Minibinder designs against a Campylobacter DUF7768 domain-containing protein

The starting design was a 70-residue minibinder that laid two helices against a DUF7768 domain-containing protein from Campylobacter. All structures and binding effects described here were predicted by computation, and none was measured in a laboratory.

Target sequence: MKETMRLVYVASPYWFANETDVLSDAVQQARSQRSYAKPDKQAKRKEKSLKETMRLVYVASPYAAFKSGKVNADFMACMVARDECRKVKEAGYIPLSPVLAFSGVFSEEQRDEVLKAGLEMLSHCSYVYFSKHPASEFSKGMDIEREYARELGISELEI

Starting binder sequence: PPSKDASKEEKEAYRERRLKEYFKIMNEVFEKEKAKVEAAGKDPEDPANMRPLSAVVDRIANEKWDKLNA

The predicted pose of the binder on its target:
Amino acid sequence: MKETMRLVYVASPYWFANETDVLSDAVQQARSQRSYAKPDKQAKRKEKSLKETMRLVYVASPYAAFKSGKVNADFMACMVARDECRKVKEAGYIPLSPVLAFSGVFSEEQRDEVLKAGLEMLSHCSYVYFSKHPASEFSKGMDIEREYARELGISELEI
Amino acid sequence: PPSKDASKEEKEAYRERRLKEYFKIMNEVFEKEKAKVEAAGKDPEDPANMRPLSAVVDRIANEKWDKLNA
Repeated sequence: MKETMRLVYVASPYWFANETDVLSDAVQQARSQRSYAKPDKQAKRKEKSLKETMRLVYVASPYAAFKSGKVNADFMACMVARDECRKVKEAGYIPLSPVLAFSGVFSEEQRDEVLKAGLEMLSHCSYVYFSKHPASEFSKGMDIEREYARELGISELEI
Repeated sequence: PPSKDASKEEKEAYRERRLKEYFKIMNEVFEKEKAKVEAAGKDPEDPANMRPLSAVVDRIANEKWDKLNA
């Protein structure tokens, strides 16, 4: 039996109490997009089209390159990742950043685990967006992400 | 920049040299902007100050980098 990495949604107290109506609407929208019992092929094509506009986009941005400077690498990488995620969100997609997801979660000794976790995360996304930040030119991690996305046939998001 | 026919080692050496050039600029900008934070009586290692400091450093360093490589 091979062991596979899995994605787990971590439920946490994010919403304020006065946002109950927003949460109820979000749950209703998520339910309407999760139609498992539809054998109708036209409905599946429409559902796939809607999923493509509300799809997960892996946001590839530099991290390790910032360790070459005097700046705090984690703060710099997270700041850039946030800005790139904002662009993806404004384009109508759901951004998923390994930099933001893993900041403060893995130790420096766990870099191989971080890379593997990021590639697993990428494999579950519909698109990949590669940051055009100047430090991206020097990112070996982004080179690996680019090669893996190409291997999986995951399309690059152009925005 | 190395040619398409350049070896892997030559391409990696170029990338490493360019990285050092980029961070030389960023480190110089960081020291100037950090000094401004300290002159204002703020601790640049406090996350509340580090976040806006990082943003200003990033913007200025990238503007300088883009001008040098235009």

The binder's first helix ran from the target's Glu137, Phe138 and Asp143 to its loop at Gly69, Lys70 and Val71. The second helix covered the target's Phe75, Met76 and Met79 and reached His133 and Pro134. Each design was made from the parent, the best design up to that point, and compared with it.

N27L was predicted to bind far worse. The binder's Asn27 had packed against the target's Gly69 and Lys70 and hydrogen-bonded to the Lys70 backbone. Leucine, similar in size but nonpolar, kept only the packing on Lys70. The lost bond had probably helped to register the helix against the loop, since nearby contacts with target Ser68 and Gly69 also went.

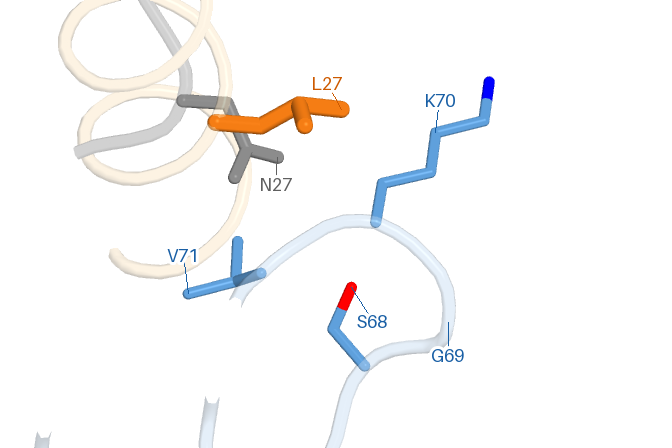
N27L beside target Ser68, Gly69, Lys70 and Val71, with the old side chain gray, the new one orange and target residues blue. Only one of the repeated predictions is pictured each time, with dashes for its possible hydrogen bonds; a bond that most other predictions lack is treated as absent in the text.

Y22V + F30M made binding much less likely, by the model. The binder's Tyr22 had rested on target Pro134 and Phe138, and its Phe30 on target Lys70 and Val71. With both rings gone, no reliable binding arrangement emerged. Lost aromatic surface was a plausible cause, though the two changes could not be separated.

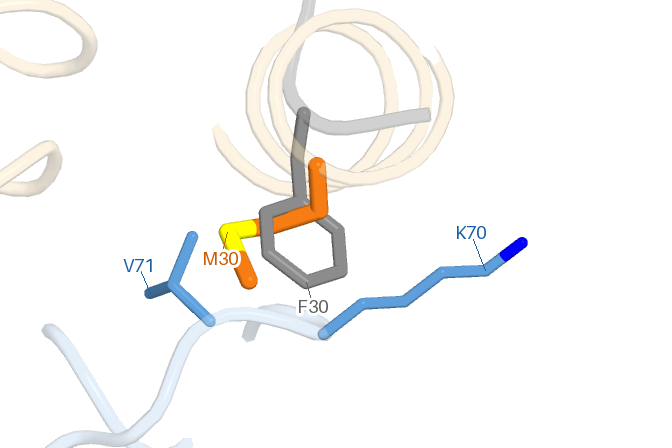
F30M near target Lys70 and Val71, with the variant laid onto the parent's pose.

M26W + N62H greatly reduced predicted binding. In the parent, binder Met26 lay against target Met76, while binder Asn62 hydrogen-bonded to target His133 and touched Pro134. This design could not be placed with confidence either. Both replacements were bulkier, and either might have crowded the interface.

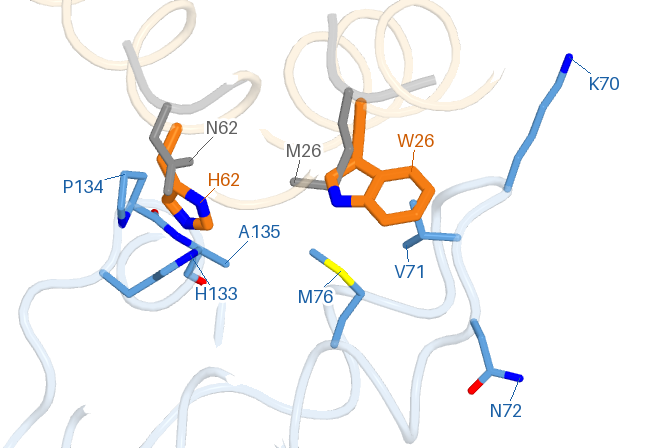
M26W + N62H laid onto the parent's pose, near target residues including Val71, Met76, His133 and Pro134.

With D58N + D66N, predicted affinity was higher, and this design became the parent. Like the aspartate before it, binder Asn58 packed on target Met76 and Met79 and hydrogen-bonded to His133. Binder Asn66 just grazed target Pro134, where the aspartate had made no lasting contact. Binder Arg18 gained packing on target Glu137, while binder Trp65 left target Phe138. Shedding negative charge may have helped, but neither change could be credited alone.

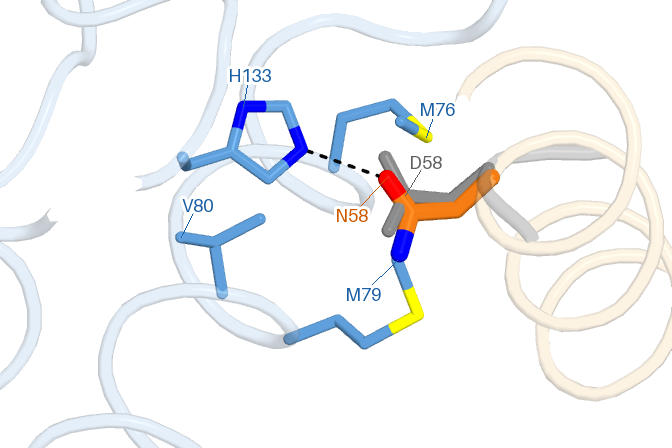
D58N among target Met76, Met79, Val80 and His133.

Y22H was predicted to impair binding severely. The smaller, more polar ring sat against target His133 and Ala135 instead of Pro134 and Phe138, and the binder shifted. New contacts, including a salt bridge from binder Glu12 to target Lys140, came with the loss of the bridge from binder Arg18 to target Glu137. Tyrosine therefore seemed to help hold the whole pose.

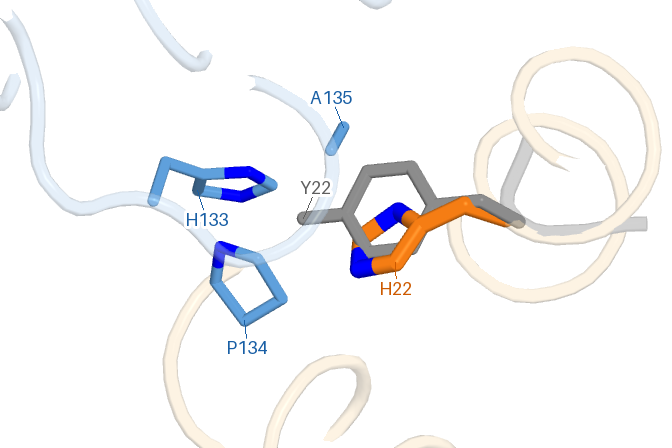
Y22H near target His133, Pro134 and Ala135, with the old binder laid onto the new pose.

Predicted affinity was much lower for E12Q + P47V. Neither glutamate nor glutamine at binder position 12 touched the target consistently, and valine at 47 packed on target Phe75 as the parent's proline did. Binder Met50 picked up target Asn72, and binder Arg18 lost its packing on Glu137. These small differences did not explain so large a drop.

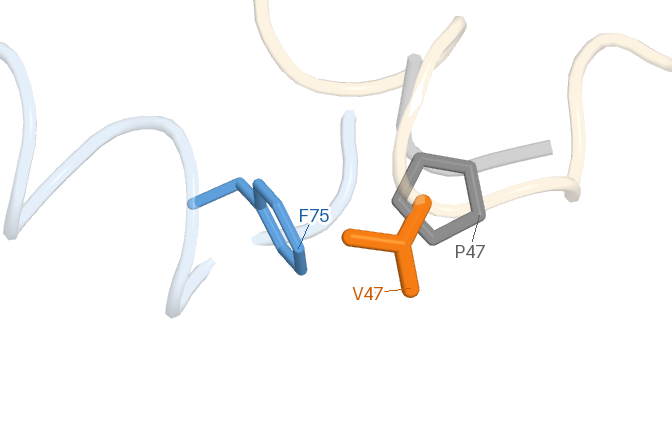
P47V, from the paired change, against target Phe75.

P47V alone was predicted to bind worse. The contact with target Phe75 again survived, so the cost may have come from losing proline's backbone rigidity near the start of the second helix. The milder drop suggested that E12Q had added to the previous loss.

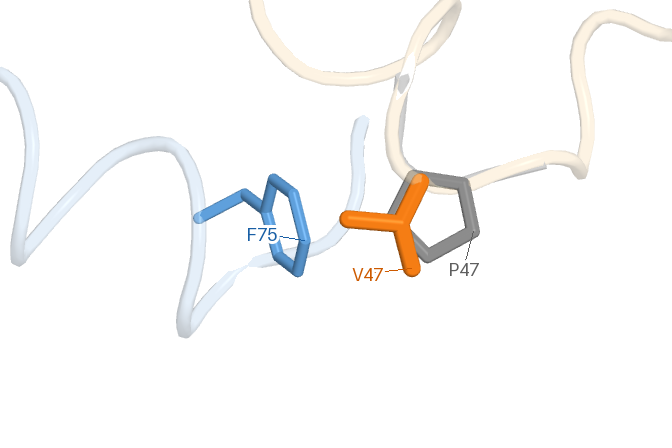
P47V on its own against target Phe75.

S54I improved predicted binding and was carried forward into the new parent. The binder's Ser54 had only skimmed the target's Val71, Phe75, Met76 and Met79, whereas isoleucine packed against them all. A branched hydrocarbon in place of a small hydroxyl side chain presumably filled this greasy patch and shielded it from water.

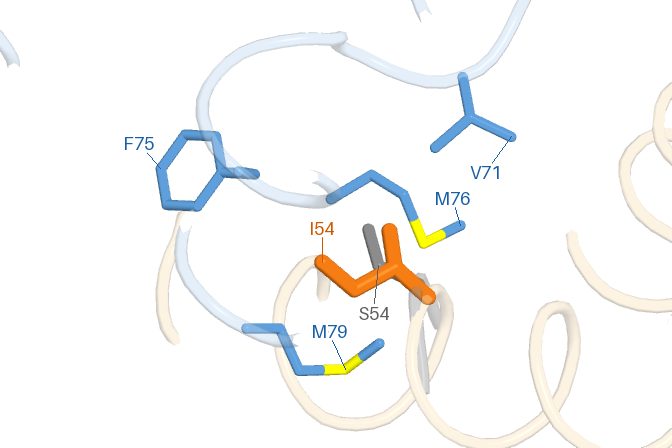
S54I amid target Val71, Phe75, Met76 and Met79.

R15N was less likely to bind, by the model. Binder Arg15 had formed a salt bridge with target Asp143, hydrogen-bonded to the Glu137 backbone and lain against Phe138. The short, neutral asparagine only brushed Glu137 and Phe138, which suggested that this position needed reach and positive charge.

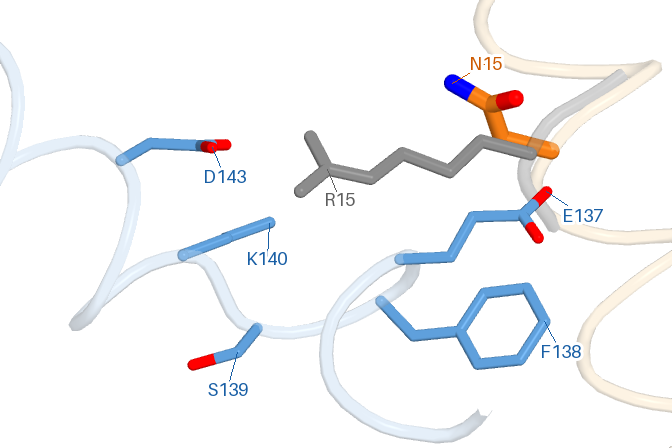
R15N facing the target's Glu137 to Lys140 stretch and Asp143.

For R15E + N62S, predicted binding was sharply reduced. Binder Glu15 formed a salt bridge with target Lys140 but gave up all of arginine's contacts. Binder Ser62 stayed on target Pro134 without asparagine's hydrogen bond to His133. The new ion pair apparently could not offset these losses, whose individual shares were unknown.

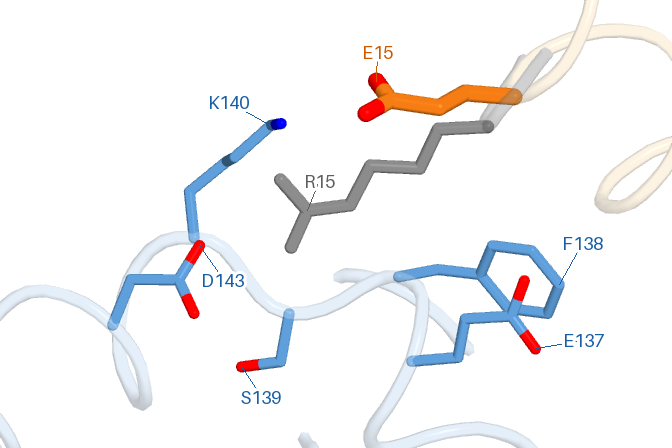
R15E near target Glu137, Phe138, Lys140 and Asp143.

L19I + E31V lowered predicted affinity. Isoleucine at binder position 19 kept leucine's contact with target Phe138, but valine at 31 made no steady contact where glutamate had paired with target Lys70. The missing salt bridge was the most visible explanation, although both new residues branch close to the backbone and suit a helix less well.

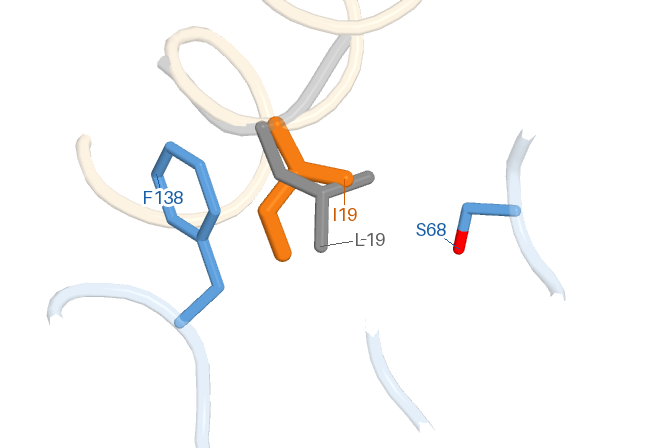
L19I with target Ser68 and Phe138.

Y22F + F23Y was predicted to bind much worse. Without its hydroxyl, the binder's ring at 22 kept target Phe138 but traded Pro134 for Ala135. The hydroxyl added at 23 hydrogen-bonded to the backbone of target Ala65 and Ser68, while that ring lost target Phe66. The new bonds may not have repaid the disturbed packing, and either change could have been responsible.

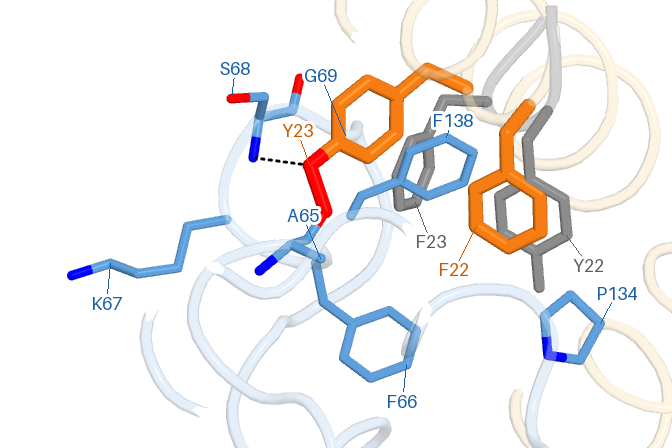
Y22F + F23Y with target Ala65 through Gly69, Pro134 and Phe138.

A55Y + N62L caused a large fall in predicted affinity. Binder Tyr55 packed on target Met79, which alanine had scarcely reached, and binder Leu62 lay against target His133 and Pro134 without the former hydrogen bond. Binder Tyr22 now bonded to His133, and both it and Arg18 lost target Phe138. The extra nonpolar bulk seemed to come at the expense of the first helix's seating.

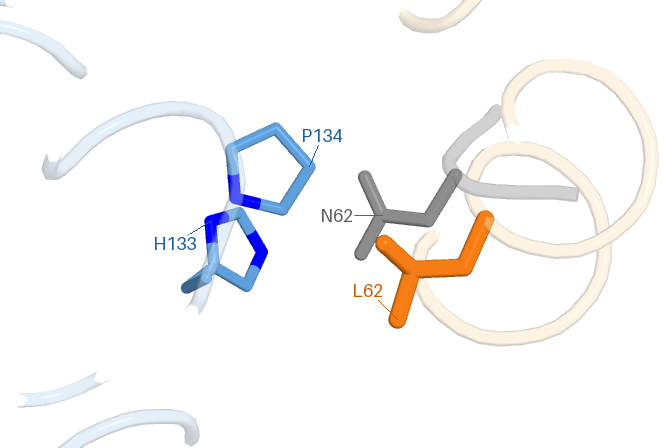
N62L against target His133 and Pro134.

R51A left predicted binding essentially unchanged, and the parent was kept. Alanine still touched target Phe75, as arginine had, though binder Pro47 lost its own contact with that ring. The long, charged part of Arg51 appeared to contribute little.

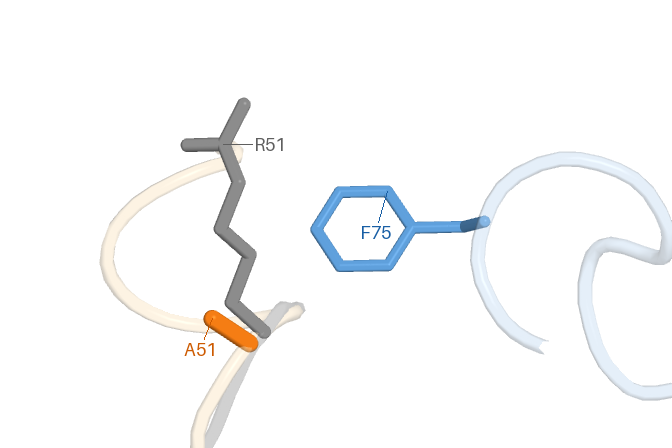
R51A beside target Phe75.

L19E + N58D was about as likely to bind as the parent, by the model, and was not adopted. Binder Glu19 kept leucine's packing on target Phe138 and added a hydrogen bond to Ser68. Binder Asp58 retained asparagine's contacts with target Met76, Met79 and His133. Unless the changes offset each other, position 58 accepted either residue, leaving the source of the earlier D58N + D66N gain uncertain.

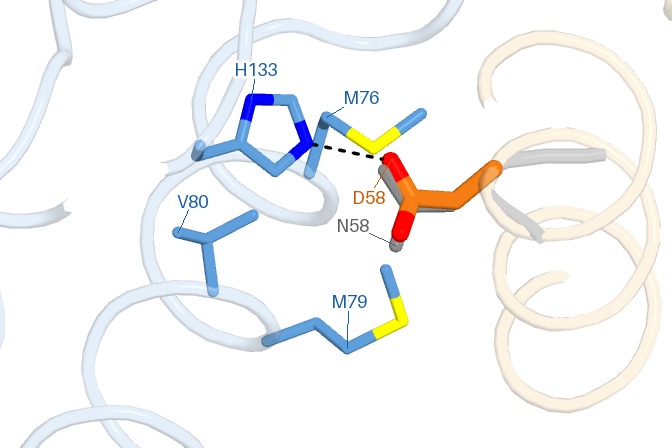
N58D with target Met76, Met79, Val80 and His133.

F30I was predicted to impair binding. Isoleucine still packed on target Lys70 and Val71, but its surroundings rearranged. Binder Asn27 and Lys34 gained hydrogen bonds to the target backbone, while binder Glu31 lost its salt bridge to Lys70 and binder Met26 came away from Val71. The broader phenylalanine probably supported this loop better.

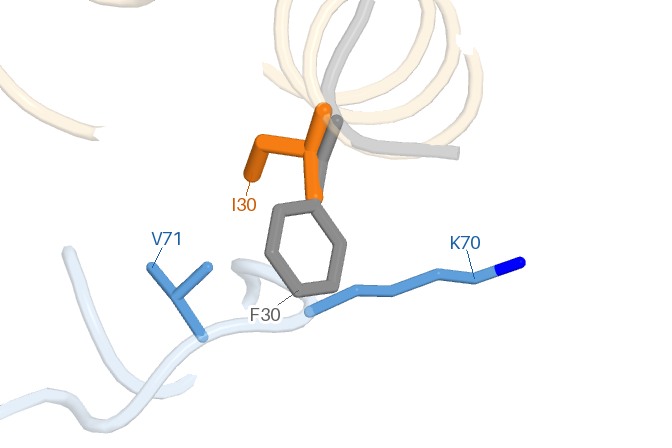
F30I against target Lys70 and Val71.

Y22F + N58Q had a far lower predicted affinity. Binder Phe22 kept target Pro134 and Phe138 and also touched His133. The longer Gln58 kept the hydrogen bond to His133 but lost target Met79, and binder Met26 separated from target Val71 and Met76. Looser central packing may have been the cause. Both designs containing Y22F had fared poorly, though neither isolated it.

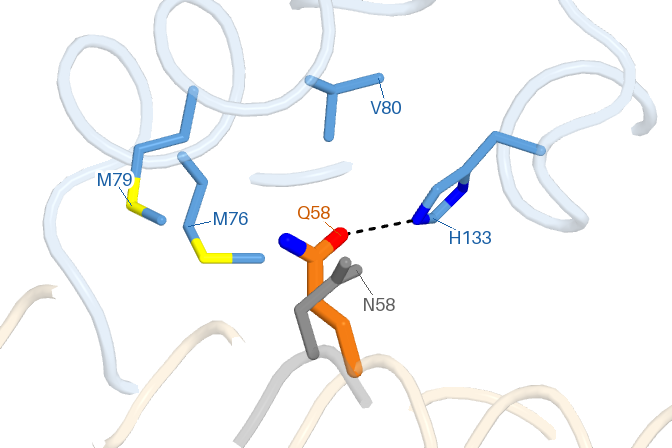
N58Q alongside target Met76, Met79, Val80 and His133.

R18A + N66M reduced predicted binding. Alanine at binder position 18 still touched target Phe138 but lost arginine's packing and salt bridge with Glu137. Methionine at 66 gave up asparagine's faint contact with target Pro134. The broken ion pair seemed the likelier cause, although N66M could also have mattered.

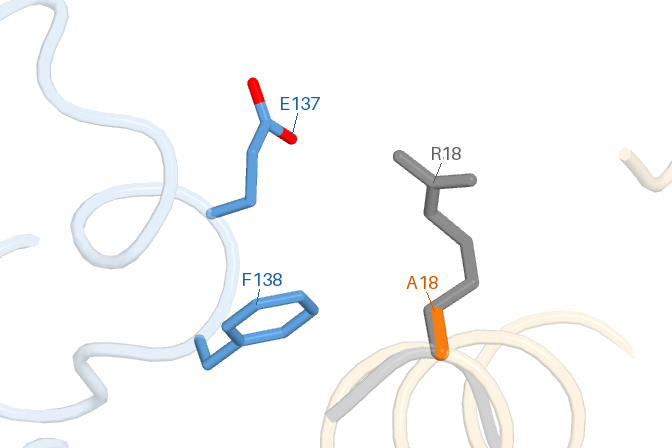
R18A near target Glu137 and Phe138.

The best design overall carried S54I + D58N + D66N. It was predicted to bind far better than the start, with a confidently modelled interface.

Final binder sequence: PPSKDASKEEKEAYRERRLKEYFKIMNEVFEKEKAKVEAAGKDPEDPANMRPLIAVVNRIANEKWNKLNA

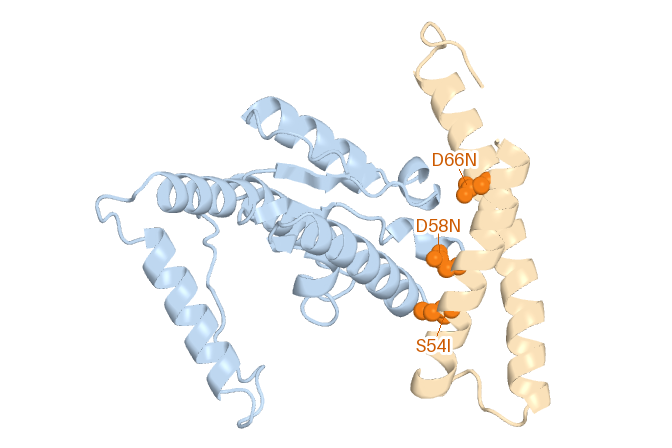
The whole final complex, with the target pale blue, the binder pale orange and the side chains that differ from the start as orange spheres.

The predictions favored a filled hydrophobic center, with binder Ile54 on target Val71, Phe75, Met76 and Met79, and binder Met26 alongside. Around it they favored aromatic rings: binder Tyr22 on target Pro134 and Phe138, Phe23 on target Ala65 through Gly69, and Phe30 on target Lys70 and Val71.

The preferred polar contacts ran from binder Arg15 and Arg18 to target Asp143 and Glu137, from binder Asn27 and Glu31 to target Lys70, and from binder Asn62 and either Asn58 or Asp58 to target His133. Support for positions 18, 23, 26, 31 and 62 came only from paired changes. Binder position 51, and probably 19, allowed more freedom.

The predictions argued against shrinking the rings at binder positions 22 and 30, replacing Pro47 with valine, or swapping the polar anchors for nonpolar or much shorter side chains. Added hydrophobic bulk was favored where it filled the patch at position 54, but not where it displaced a hydrogen bond or salt bridge.